# Editing a minibinder against a phosphopantetheine attachment site

Target, a phosphopantetheine attachment site from Gammaproteobacteria: MLDAQQVKNEVLDNIIQEVATILSEKSQPITQLESATAFSELSLTSLDLAELISNLEARYEVDPFEELVAITSVVTIDDLAAAYTLGLSGQSEETHDALSEELKAIKNQTR

Starting binder: SNYMRRLMKKILEFMKARGEEDDPYFIIIQDLFERVEAAEGDEEKEEEIIMEFMEVVEQYKKDN

Here is the predicted structure of the unmutated complex.
Amino acid sequence: MLDAQQVKNEVLDNIIQEVATILSEKSQPITQLESATAFSELSLTSLDLAELISNLEARYEVDPFEELVAITSVVTIDDLAAAYTLGLSGQSEETHDALSEELKAIKNQTR
Amino acid sequence: SNYMRRLMKKILEFMKARGEEDDPYFIIIQDLFERVEAAEGDEEKEEEIIMEFMEVVEQYKKDN
């Protein structure tokens, strides 16, 4: 069974990987990405941020910014990971027999 | 198609939050989003709008 910390760690790793990919495509393969790194430090355009969020939505099948978290409250990579961790928790809480949803989240995040 | 529609919406949301509503790209993408929403169910028209959007994204990346 996944707990909230394991989910957050997986989400954090995936976000860092996606950000690194975006930066690589911009010929900026700087690799000092940490949970505390602010997005404002990364020279990302509105298009880059939109692609990041859209990829995460496709990966996790949740949009935490629809109802749960204000997009303007996301300053750091950790903030983004927390938003998706919360969104995934709400998805699990939505059904009492949430095992298949947890397995789905695990499959989306594996490796 | 749903991915591209959501991407258009997210771009507009981020640009609005960052005060970029006067940017020519905001205006162009807003028009594309309105057109793709109006074309829901018309697969051929949706594809045409998405192709146009992809060209706009390419140009956006060149300019920024």

The site centres on the target helix carrying S46, L47, L49, A50, I53 and S54, with L44, T45 and I71 nearby and acidic E51, E57 and D63 at the edges. The binder's first helix lies along this patch, while its third covers target T45 and L47.

All structures and changes in binding here are computed, not measured. Each variant is compared with the baseline, the best design so far. Edits always name binder residues.

## 1. K10L, F14I, R18M, K61F

In the binder's first helix, K10 forms salt bridges with target E57 and D63, F14 covers S46, L49, A50, I53 and I71, and R18 hydrogen-bonds to S46 and the L44 backbone. K61, in the third helix, pairs with target E51.

Predicted affinity is lower. The hydrophobic replacements give up those polar links, and I14 falls short of target I53 and I71. Any of these losses could contribute.

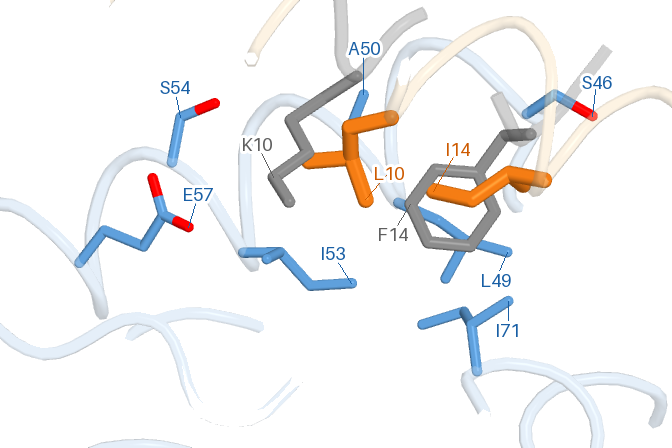
F14I and K10L near target A50, I53, E57 and I71, with old side chains gray, new ones orange and target residues blue. Throughout, dashed lines are the polar contacts of just the one model drawn; only those that persist from model to model count as bonds in the text.

## 2. L7Y

Binder L7, in the first helix, rests against target A50 and E51.

The variant has higher predicted affinity and becomes the baseline. Y7 keeps the same partners, so no new contact explains the gain; its broader ring may cover them better.

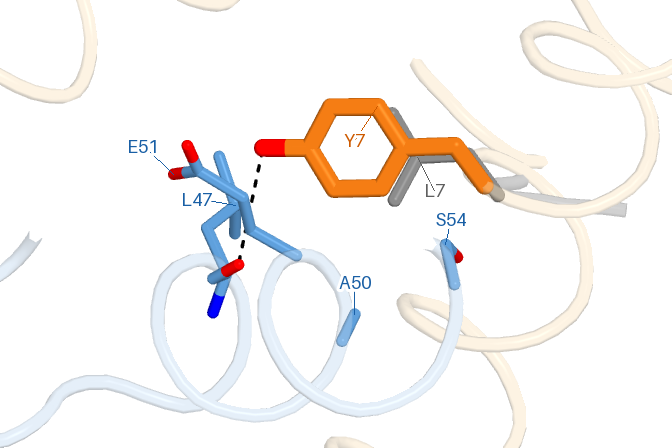
L7Y beside target L47, A50, E51 and S54.

## 3. Y3L, Y7L, R18Q, E20D

Binder Y3 touches target S54 and hydrogen-bonds to N55, while Y7 covers A50 and E51. R18 bonds to the target's L44 backbone and touches L49, and the binder's loop residue E20 bonds to S46.

Predicted affinity is much lower, and the binder cannot be placed reliably. Disturbing both ends of the first helix together may be too much.

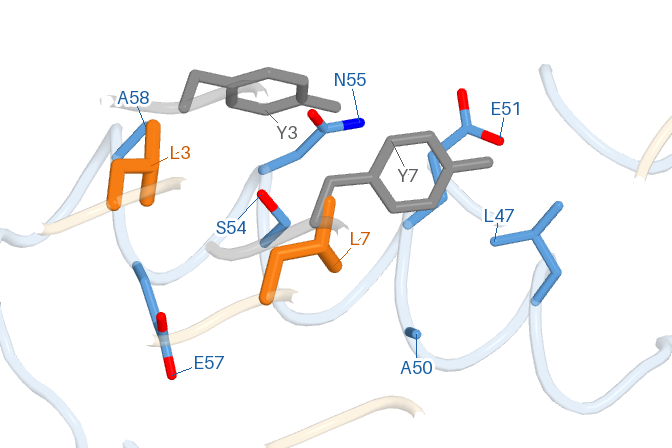
Y7L and Y3L near target A50, E51, S54 and N55.

## 4. F14R

Binder F14 sits among target S46, L49, A50, I53 and I71.

This edit alone leaves predicted affinity far lower, with no dependable binding geometry. A charged group is probably costly to bury in this mostly hydrophobic patch.

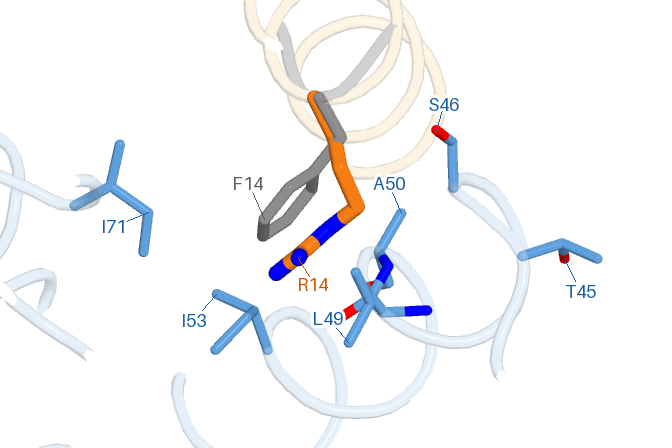
F14R, laid onto the baseline's pose, with target L49, A50, I53 and I71.

## 5. Y3F, M15A, R18Q, E20H

Binder Y3, R18 and E20 hydrogen-bond to target N55, L44 and S46, respectively. M15 only grazes S46 and L47.

Predicted affinity is much lower, and the binder's placement is uncertain. Weakened polar anchoring is plausible, though no single edit can be blamed.

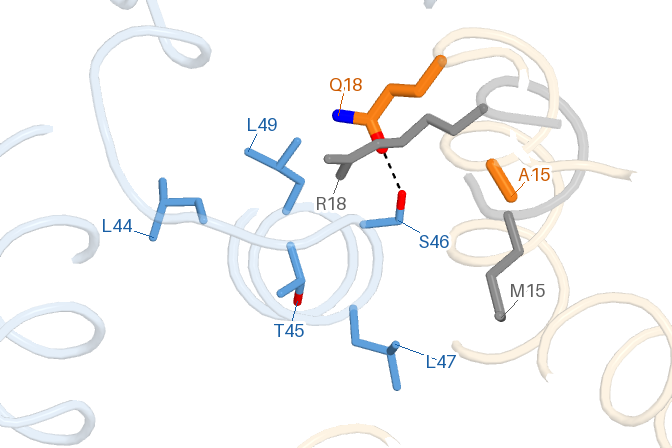
R18Q and M15A near target L44, S46, L47 and L49.

## 6. Y7N, Y60I

Binder Y7 covers target A50 and E51; Y60, in the third helix, lies over T45 and L47.

The pair gives far lower predicted affinity. N7 trades its packing for a hydrogen bond to target S54, and I60 keeps only L47. One new bond seems poor compensation for two aromatic surfaces.

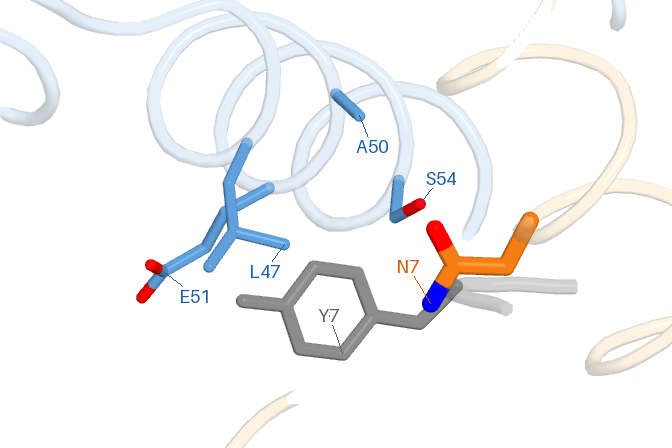
Y7N beside target A50, E51 and S54.

## 7. R18Y, E20D

Binder R18 and E20 hydrogen-bond to the target's L44 backbone and S46, respectively.

Predicted affinity is lower. Y18 still touches target L49 but loses the backbone bond, and the shorter D20 hardly reaches S46. These bonds likely depend on long polar side chains.

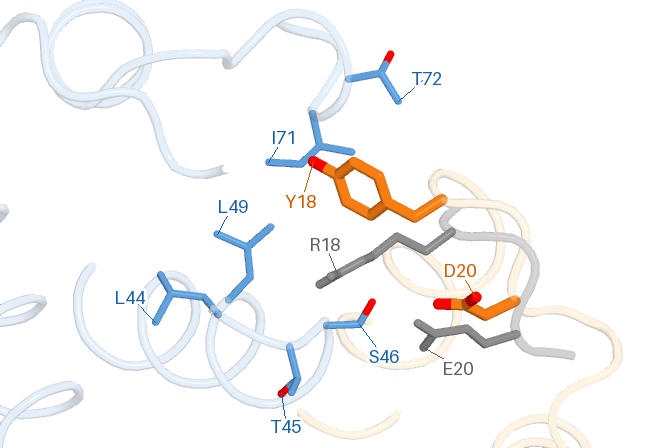
R18Y and E20D near target L44, S46 and L49.

## 8. E20K, V57I

Binder E20 bonds to target S46, and V57, in the third helix, touches L47.

Affinity is predicted to be much lower. I57 retains the contact with target L47, while K20 finds no lasting partner. Lysine cannot accept a hydrogen bond as glutamate does, which makes E20K the likelier cause.

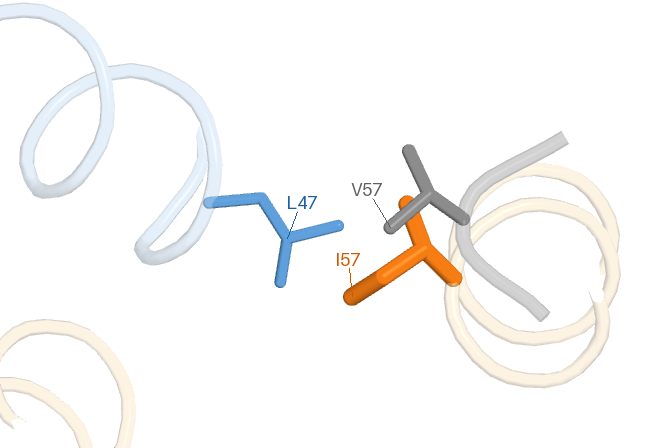
V57I next to target L47.

## 9. I11L

Binder I11, midway along the first helix, meets target L47 and A50.

Predicted affinity comes out lower. L11 keeps both partners and adds S46, but binder Y3 loses its bond to target N55, and binder K10 leaves A50. Leucine's different branching may shift how the helix sits.

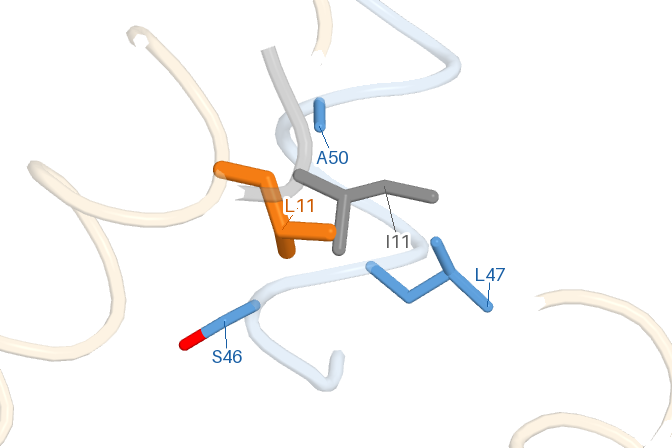
I11L with target S46, L47 and A50.

## 10. Y3H, Y7F, I11W, M15H

Along the binder's first helix, Y3 bonds to target N55, Y7 covers A50 and E51, I11 meets L47 and A50, and M15 brushes S46 and L47.

The result is far lower predicted affinity. H3 bonds to target S54 instead, F7 adds L47, and W11 and H15 press against S46. The contacts do not explain the drop, though tryptophan may crowd the interface.

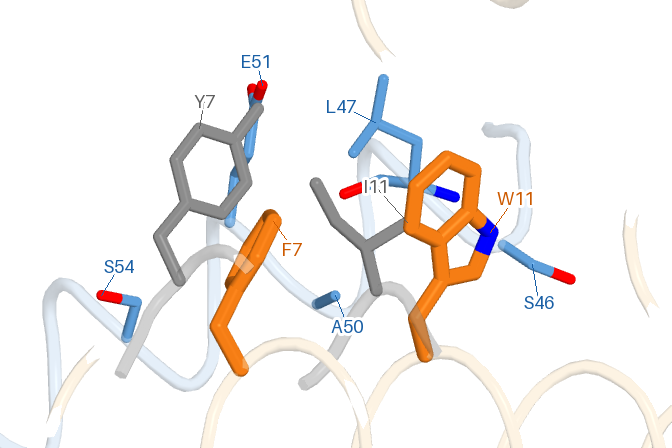
Y7F and I11W near target S46, L47, A50 and E51.

## 11. E20K, Y60F

Binder E20 bonds to target S46, and Y60 covers T45 and L47.

Predicted affinity is much lower. F60 preserves both contacts, whereas K20 has no stable partner. The resemblance to variant 8 points toward E20K, although neither variant isolates it.

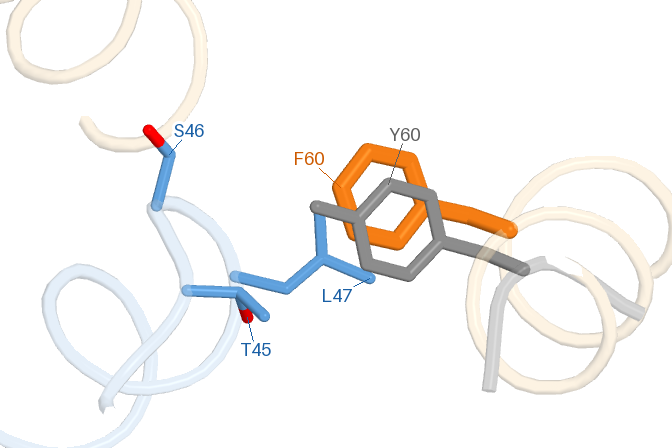
Y60F over target T45 and L47.

## 12. Y60K

The ring of binder Y60 spans target T45 and L47.

With lysine there, predicted affinity is lower. K60 holds only L47, suggesting that a narrow, flexible chain covers this surface less well than a ring.

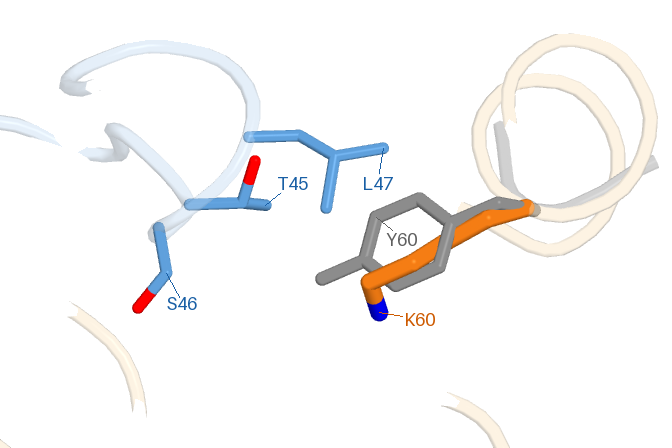
Y60K beside target T45 and L47.

## 13. Y3L, F14L

Binder Y3 engages target S54 and N55, and F14 fills the patch around L49 and I53.

Predicted affinity is essentially unchanged, so the baseline stays. L3 makes no persistent contact, while L14 keeps target L49, A50, I53 and I71, losing only S46. Unless the edits offset each other, Y3 is dispensable and leucine suffices at 14.

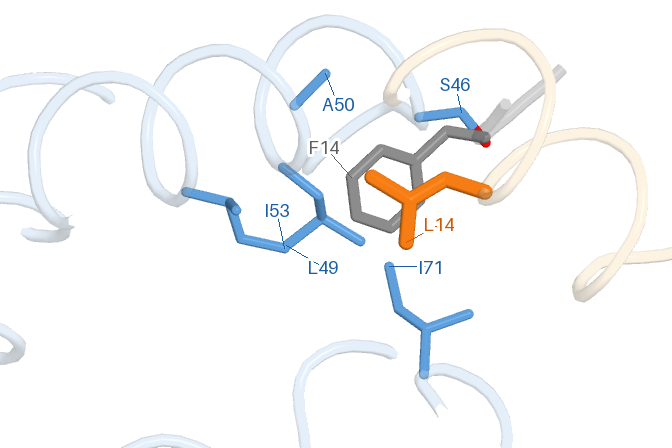
F14L among target L49, A50, I53 and I71.

## 14. Y3F, Y7F, F14Y, R18K

Binder Y3 bonds to target N55, Y7 covers A50 and E51, F14 occupies the hydrophobic patch, and R18 meets L44 and L49.

These conservative edits yield lower predicted affinity. F3 loses the N55 bond, F7 adds L47, Y14 keeps its partners, and K18 retains the L44 bond without touching L49. Small losses may accumulate, or the hydroxyl of Y14 may be awkward to bury.

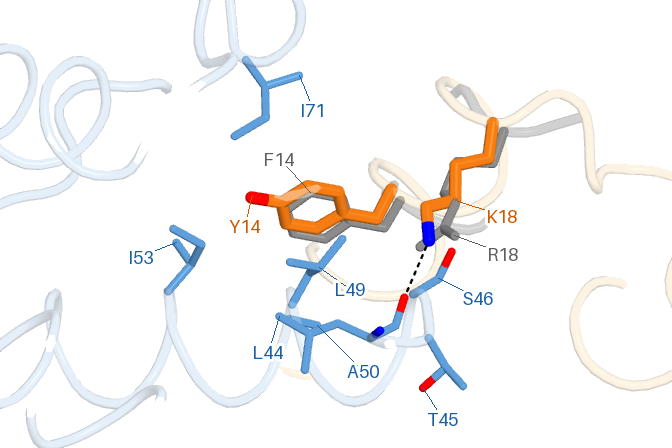
F14Y and R18K near target L44, L49, I53 and I71.

## 15. Y3F, R18K, V57I, Y60K

Binder Y3 engages target S54 and N55, R18 meets L44 and L49, V57 touches L47, and Y60 spans T45 and L47.

Predicted affinity is lower. F3 swaps target N55 for A58, K18 loses L49, I57 keeps L47, and K60 loses T45. Y60K was unfavorable alone and could account for the decline.

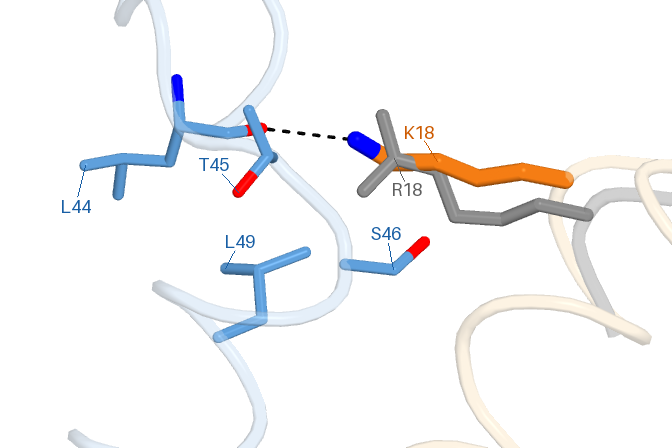
R18K beside target L44, S46 and L49.

## 16. K10Y, K45R

Binder K10 touches target A50 and I53 and forms a salt bridge with D63. K45, in the third helix, has no regular target partner.

Predicted affinity is higher, and both edits enter the baseline. Y10 lies against target A50, I53, E57 and I71 and hydrogen-bonds to E57 and D63; R45 stays off the interface. Tyrosine is the likely contributor, offering a ring to the hydrophobic patch and a hydroxyl to its acidic rim.

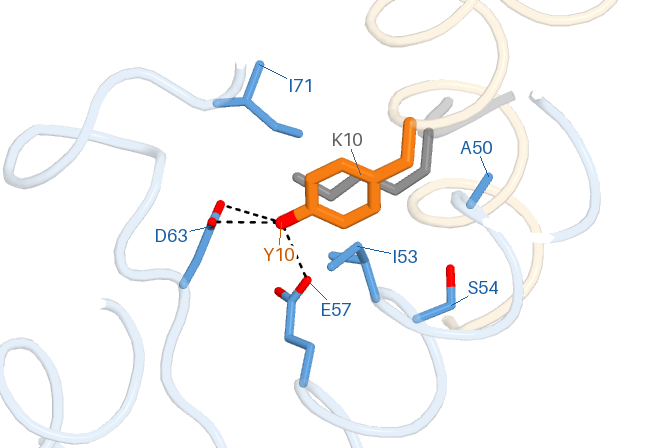
K10Y with target A50, I53, E57, D63 and I71.

## 17. I11T, L12V, A17I, Q30R

Binder I11 meets target L47 and A50, and A17 only skims T72. L12 and Q30, in the first and second helices, make no consistent target contact.

Predicted affinity is much higher, and all four edits carry forward. T11 keeps only target L47, I17 settles against T72, and V12 and R30 remain outside the interface. Binder Y7 gains L47 and a backbone hydrogen bond with S54, while R18 loses a bond to S46. A smaller residue at 11 may seat the helix better as I17 extends the interface, but neither is tested alone.

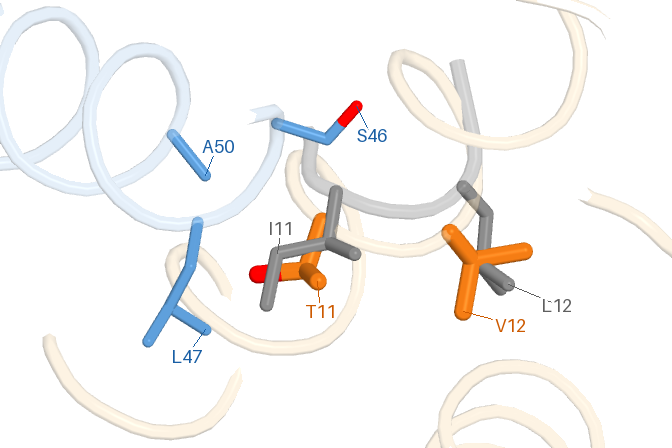
I11T and L12V near target S46, L47 and A50.

## 18. Y7S, F14S, R18H, Y60M

Binder Y7 engages target L47, A50, E51 and S54, and F14 fills the hydrophobic patch. R18 bonds to L44, while Y60 covers T45 and L47.

Predicted affinity is far lower. S7 disengages, S14 misses target I53 and I71, H18 bonds to S46 instead of L44, and M60 loses T45. Removing three aromatic rings probably sacrifices too much packing.

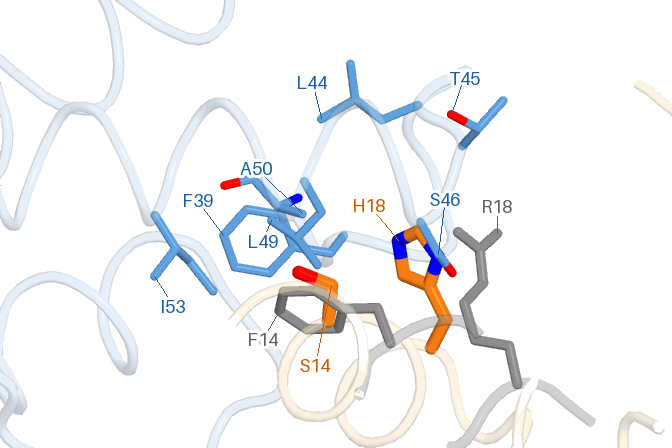
F14S and R18H near target L44, S46, L49 and I53.

## What this target wants

The best design is variant 17, with much higher predicted affinity than the start and a confidently modelled interface. It carries L7Y, K10Y, I11T, L12V, A17I, Q30R and K45R.

Final binder: SNYMRRYMKYTVEFMKIRGEEDDPYFIIIRDLFERVEAAEGDEEREEEIIMEFMEVVEQYKKDN

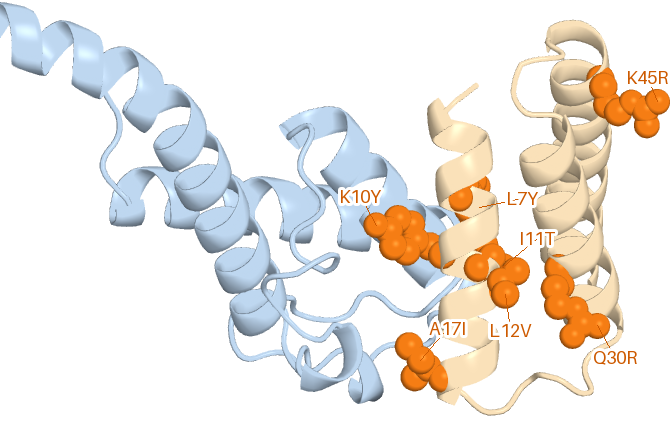
The final complex, with the target pale blue, the binder pale orange and side chains changed from the start as orange spheres.

The predictions favor a hydrophobic centre with polar anchors around it. Binder position 14 suits phenylalanine, or possibly leucine, against target L49, A50, I53 and I71. Tyrosine is favored at 7 over target A50 and E51, at 10 between I53 and the acidic E57 and D63, and at 60 over T45 and L47. Threonine at 11 and isoleucine at 17 belong to the best combination, though their separate effects are unknown.

At the edges, the best design keeps binder R18 on the target's L44 backbone and E20 on S46. Binder R6 pairs with target E57 and D63, and K61 with E51, while Y3 appears more negotiable. The predictions argue against arginine at 14, leucine at 11 and lysine at 60 and, from combined edits only, against small polar residues at 7, tryptophan at 11 and replacing R18 or E20.